Redesigning a minibinder for a CoA-binding protein

Our target is a CoA-binding protein from Betaproteobacteria: MDFKALLATSKTIAVVGMSNRPDRPSFEVASVLQDGGFRIIPVNPQYAGTLILGEPCVASLADIKEPVDIVDCFRRSEDMLSVAVDAAAMSPLPKVLWMQSGVANDDAAKVARDAGMDVVQNKCLETTFLSLR

We start from this 70-residue minibinder: DEEYFFDDDENEEFDPRAFMRRLRRQLEHIIDVYENGGDSEEDREFFRKMVRRFLRRVRWFIERLERQAQ

Predicted structure:
Amino acid sequence: MDFKALLATSKTIAVVGMSNRPDRPSFEVASVLQDGGFRIIPVNPQYAGTLILGEPCVASLADIKEPVDIVDCFRRSEDMLSVAVDAAAMSPLPKVLWMQSGVANDDAAKVARDAGMDVVQNKCLETTFLSLR
Amino acid sequence: DEEYFFDDDENEEFDPRAFMRRLRRQLEHIIDVYENGGDSEEDREFFRKMVRRFLRRVRWFIERLERQAQ
Repeated sequence: MDFKALLATSKTIAVVGMSNRPDRPSFEVASVLQDGGFRIIPVNPQYAGTLILGEPCVASLADIKEPVDIVDCFRRSEDMLSVAVDAAAMSPLPKVLWMQSGVANDDAAKVARDAGMDVVQNKCLETTFLSLR
Repeated sequence: DEEYFFDDDENEEFDPRAFMRRLRRQLEHIIDVYENGGDSEEDREFFRKMVRRFLRRVRWFIERLERQAQ
């Protein structure tokens, strides 16, 4: 996959499993991407209706009312199948289902690929972005 | 050690070793950008944001440790 082209053509990143705690990886990664000019949509039912990094958090991917290019996932590997199903139901379809470091699920990857998304597993979007700037 | 990025358990205790590993990685990125990064106005602004965020995270960490050392 051409990560440079992906990042150059992407504007909006949904962050699934987004925490509001400054010490959590999802918060760090999202803040770096936001500084880089990406629109961040936090997705976490625990924080739905609150602001994280100044952005309204939604309960699920289904609640997002705008196009999403990358679904960046900080969920447990065993939870990723349901996330992939939700991402595959989005219209328009996101370009990539991105499973962060330590997150991998081949069943989720198959669901996403069968729907027409590219899949990244066990990789950090922050470090990928920074290495390509 | 592998990095593990699953943040959907809000009852998880603060892990200072994992946080320090991420801080170290951030520092290495800052050093690399300082030595090898571009020098456009946009590049300099992004670098300043990166450094500011890093310094705020270090301050937050120190303050957290001070409260826990009570």

Every structure and effect we discuss comes from computer prediction, with no experiment to confirm it.

1. We begin with F5S+R53S. In the binder's N-terminal loop, F5 lies against target P25, F74, Q100, S101 and C124, while R53, on helix 2, rests on target S31 and V32 and forms a salt bridge with D35. The pair is predicted to boost binding greatly and becomes the parent. S5 keeps only the F74 contact, and S53 hydrogen-bonds to target S31 and D35. A small polar side chain may suit that helical surface, but we cannot divide the credit.

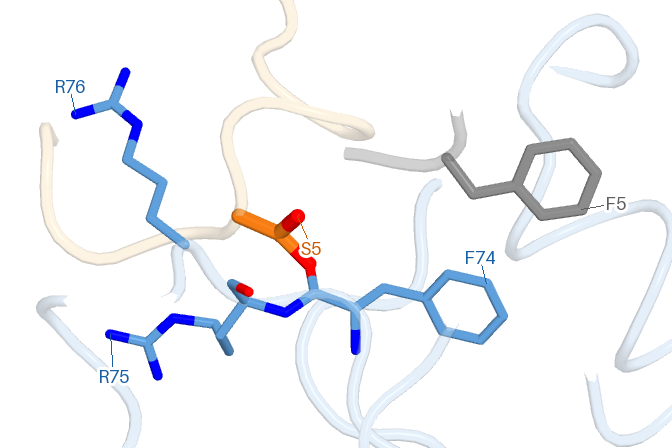
F5S near target F74, R75 and R76, with the old binder overlaid on the new pose; the old side chain is gray, the new one orange and target residues blue. Throughout, dashed lines are the polar contacts of just the one model drawn; a bond that most other predictions lack is treated as absent in the text.

2. Next comes D9E, at a loop aspartate that only grazes target R21 and R24. It is predicted to diminish binding, so we keep the parent. The longer glutamate actually gains a salt bridge with R24, and the contacts leave the loss unexplained.

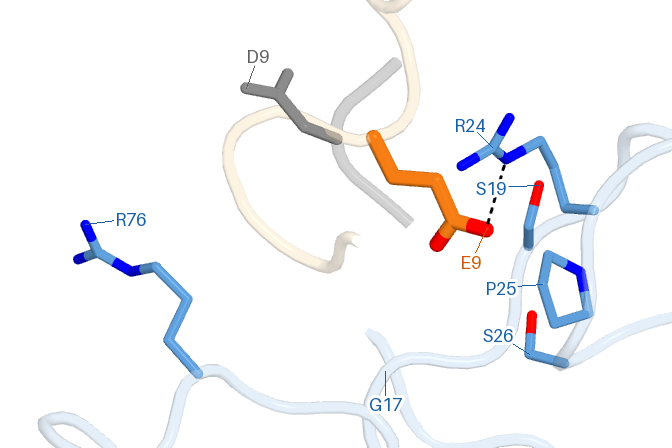
D9E with target S19, R24, S26 and R76.

3. R57A removes a helix 2 arginine that pairs with target E28 and hydrogen-bonds to the backbone of target P22. Predicted binding diminishes. Alanine makes no lasting contact, and binder E10 also loses its hold on target S19 and Y47. Arginine's reach and positive charge probably both matter here.

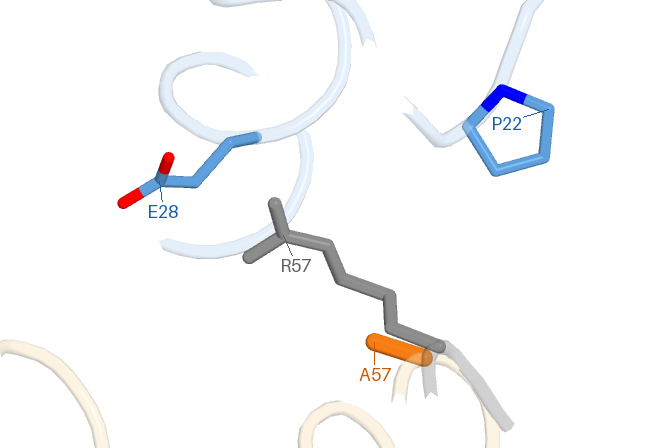
R57A beside target P22 and E28.

4. With F46W we change the helix 2 ring that sits against target D35, G36, F129, L130 and R133. The mutant is predicted to diminish binding sharply, and no reliable pose emerges. Perhaps this patch fits phenylalanine too closely to accept another shape.

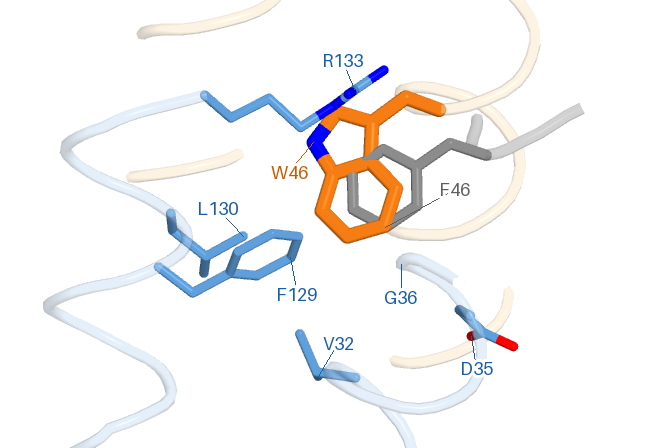
F46W among target D35, G36, F129, L130 and R133.

5. Now take E3Y+Y4F+E42R+K49D. Of the parent's residues here, only K49 on helix 2 holds a steady contact, with target D35. The combination is expected to diminish binding severely. It cannot be placed with confidence; an aspartate facing D35 could be repelled, though any of the mutations might contribute.

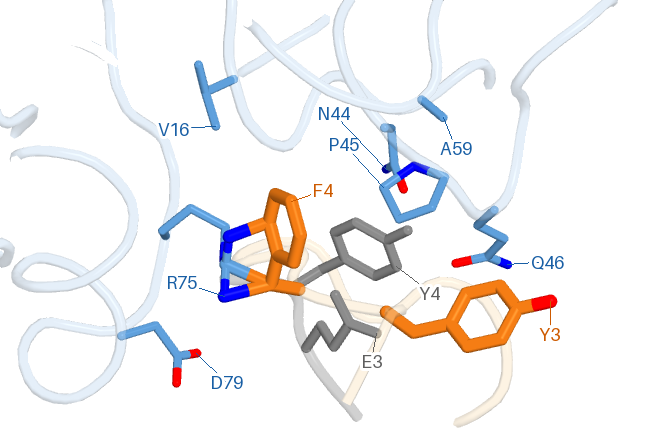
Y4F and E3Y, with target N44, P45, Q46 and R75.

6. Further along helix 2, W60Y replaces a tryptophan lying on target P22 and D23. This is predicted to boost binding, and we carry it forward. Tyrosine keeps both contacts and adds a hydrogen bond to D23, plausibly because a ring bearing a hydroxyl suits a proline next to an acid. The pose also moves, bringing binder D9 to target R21 and R24 and binder F19 to P22.

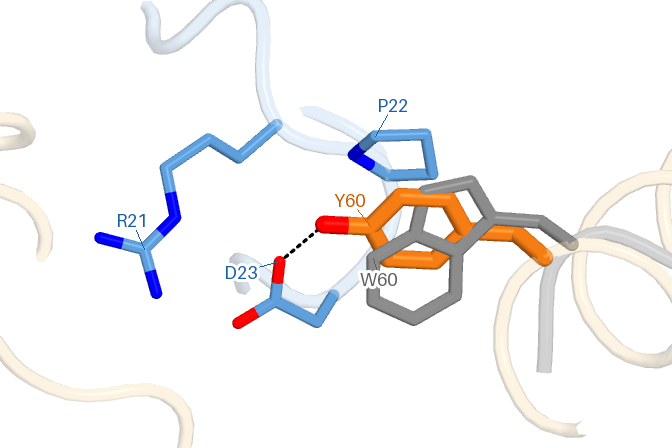
W60Y beside target R21, P22 and D23.

7. In S5Q+K49H, the parent's serine just brushes target F74 and its lysine rests on target D35. Together the mutations are predicted to diminish binding heavily. Q5 recovers much of the original phenylalanine's footprint, and H49 still touches D35, but binder S53 loses its hydrogen bond there. Weaker pairing with that acid may outweigh the added loop contacts.

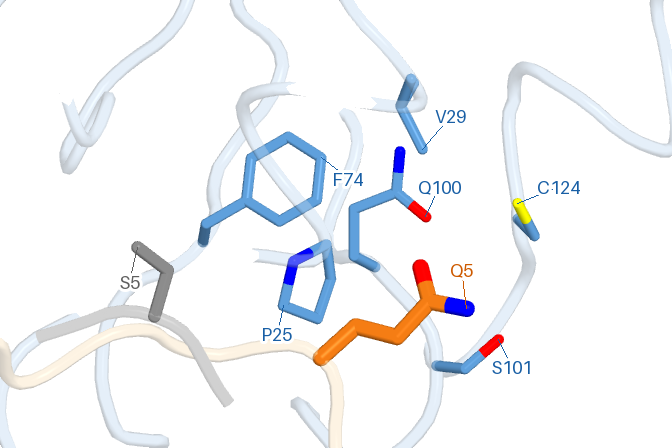
S5Q near target P25, F74, S101 and C124, with the old binder overlaid on the new pose.

8. F19Y+K49H changes the same lysine at target D35, plus a helix 1 phenylalanine touching target P22 and D23. We see a steep drop in predicted binding, with no trustworthy pose. Losing the positive charge at 49 is a common thread with mutants 5 and 7, although it is never tested alone.

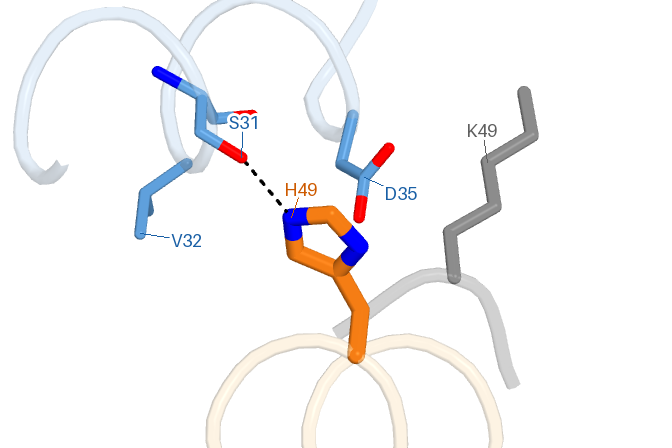
K49H beside target S31, V32 and D35.

9. Consider Y4N+R57E. Y4 skims target P25, S101 and G102, and R57 holds target E28 and the P22 backbone. The pair is predicted to diminish binding greatly, leaving the pose uncertain. Glutamate would face E28 with a like charge, which fits what alanine suggests about position 57, but Y4N may share the blame.

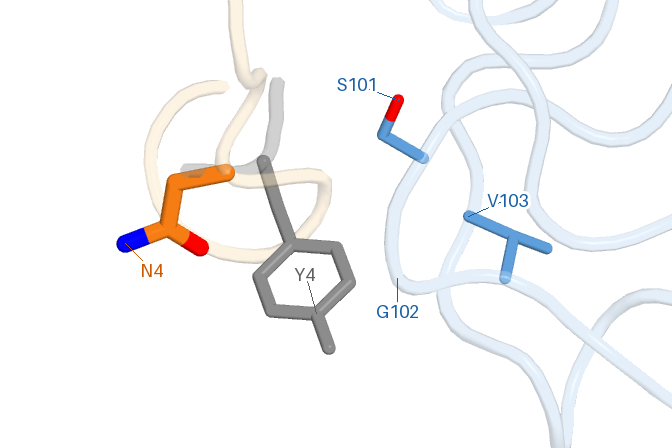
Y4N near target S101, G102 and V103.

10. E10Q+F14L alters the loop, where E10 is in faint contact with target Q46 and F14 leans on target D23. Computed binding diminishes substantially. L14 still reaches D23, while Q10 has no stable partner. Binder E12 loses its salt bridge to target R24 and binder F19 leaves target P22, so a rearranged loop may be responsible.

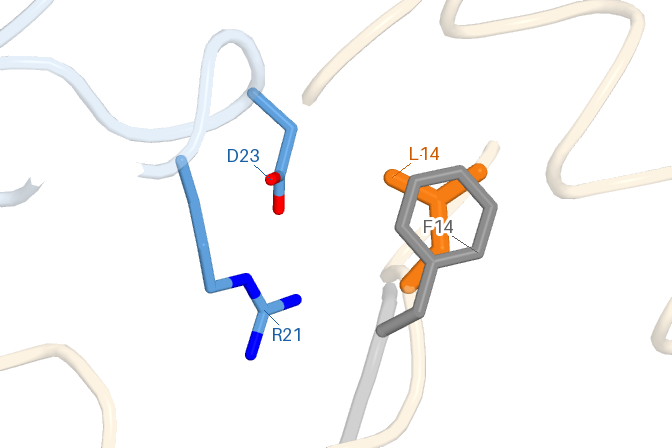
F14L beside target R21 and D23.

11. On helix 1, Q26R replaces a glutamine that hardly reaches target E28 and V32. It is predicted to diminish binding by a wide margin. The arginine does form salt bridges with target E28 and E126, but binder D43 parts from target R133, and binder F19 from target P22. The new pairings may come at the cost of how the helices sit.

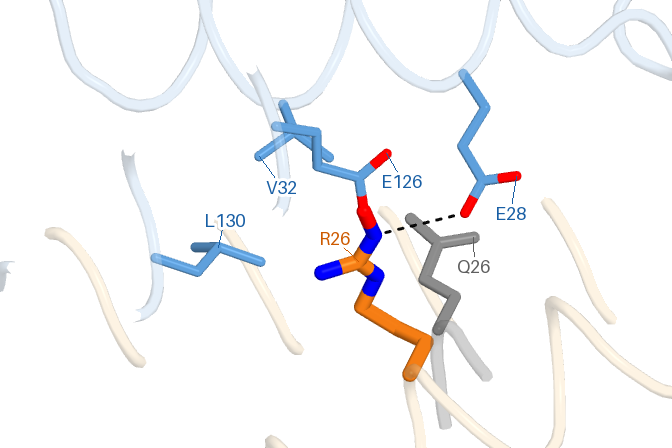
Q26R among target E28, V32, E126 and L130.

12. F6Y adds a hydroxyl to the loop ring resting on target R76. Predicted binding is essentially unchanged, and the parent stays. Tyrosine makes the same contact, so the hydroxyl seems to offer little in this pose.

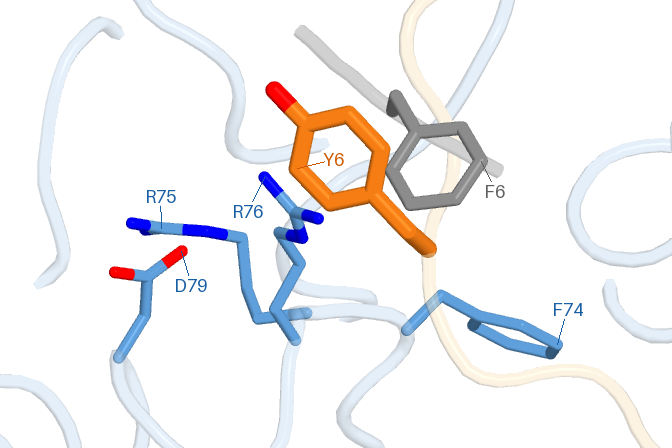
F6Y near target F74, R75 and R76, with the old binder overlaid on the new pose.

13. R22H concerns a helix 1 arginine that lies on target P25 and forms a salt bridge with target E28. The swap is predicted to diminish binding strongly. Histidine keeps the proline contact but loses the bridge, probably because it is shorter and mostly uncharged.

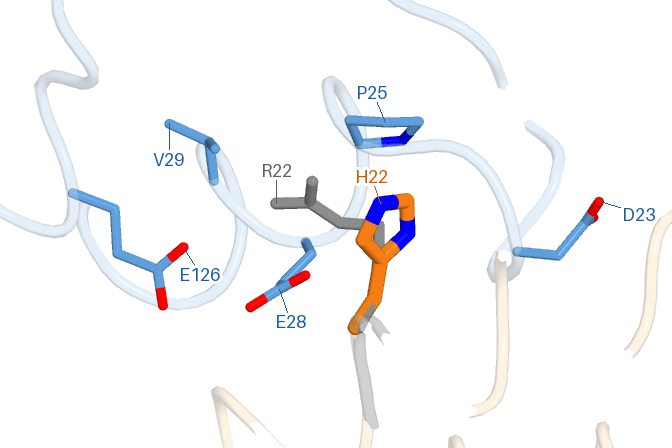
R22H with target D23, P25, E28 and E126.

14. E3V+S53R changes a glutamate at the edge of target S101 and a serine hydrogen-bonded to target S31 and D35. Modelled binding diminishes a great deal. V3 finds no steady partner; R53 regains its original contacts, salt bridge included, while binder F19 slips off target P22. Alongside mutant 1, this hints that serine suits position 53 better, though neither mutant isolates it.

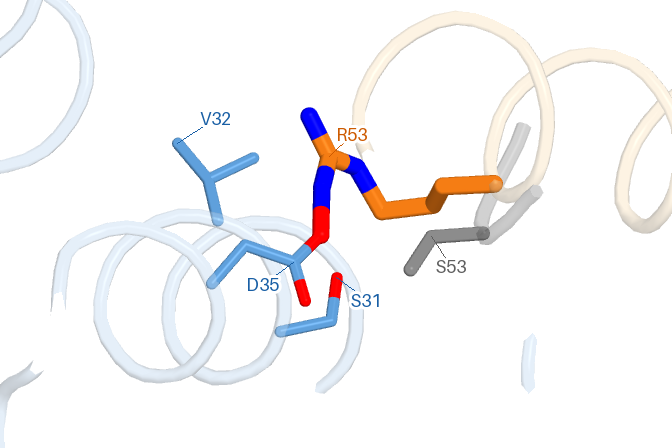
S53R beside target S31, V32 and D35.

15. We turn to S5P+D9E+F46L+R57A. S5 grazes target F74, and D9 now engages target S19, R21, R24 and Y47. F46 covers the patch around target F129, and R57 pairs with target E28. The set is predicted to diminish binding drastically and yields no dependable pose. Disturbing both helix 2 anchors is a plausible cause, but the loop mutations could also matter.

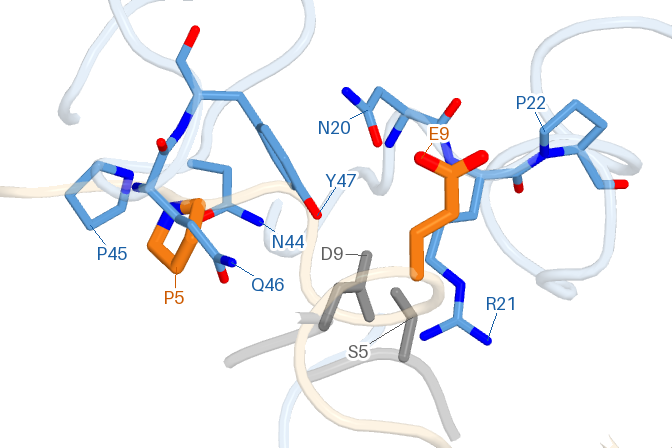
D9E and S5P near target R21, P45, Q46 and Y47, with the mutant overlaid on the parent's pose.

16. D7A+D8E+D9E+E13P rewrites the loop. D7 lightly touches target N44, P45 and Q46, D8 has no steady partner, D9 holds target S19, R21, R24 and Y47, and E13 skims target R21. This mutant is predicted to boost binding and becomes the parent. The pose shifts: E8 forms a salt bridge with target R24 and hydrogen bonds with S26 and the F74 backbone. A7 and E9 rest on target R76, and P13 stays marginal. Binder F6 now occupies the site that F5 held at the start, so the loop seems to have slid by one residue into a better fit. No single mutation can claim the gain.

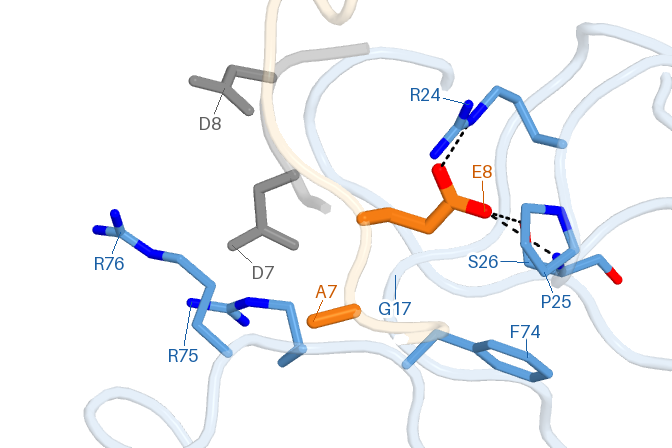
D8E and D7A near target R24, S26, F74 and R76, with the old binder overlaid on the new pose.

Our best design carries F5S+D7A+D8E+D9E+E13P+R53S+W60Y, and is predicted to bind far better than the start, with a confidently modelled interface: DEEYSFAEEENEPFDPRAFMRRLRRQLEHIIDVYENGGDSEEDREFFRKMVRSFLRRVRYFIERLERQAQ

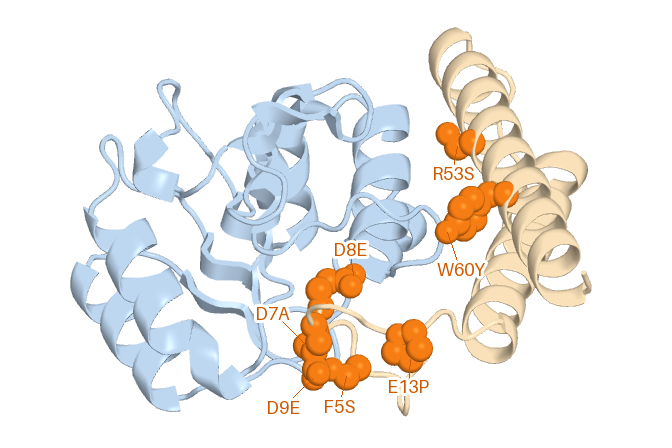
The final complex, with the target pale blue, the binder pale orange and side chains that differ from the start as orange spheres.

So what does this target want? On the helices, the predictions favor arginines at binder positions 22 and 57, both pairing with target E28, and phenylalanine at 46 against target F129 and L130. At 60 they favor tyrosine, which can lie on target P22 and hydrogen-bond to D23. With less certainty, they prefer lysine at 49 and a small polar residue at 53, both facing target D35.

In the loop, the favored arrangement puts an aromatic ring at binder position 6 against target P25, V29 and F74, and an acid at 8 against target R24 and S26, though these come from a combined change.

The predictions argue against stripping the positive charges that face target E28, against enlarging binder F46, and against assuming that any new salt bridge helps: D9E alone and Q26R each add such pairing, yet both diminish predicted binding.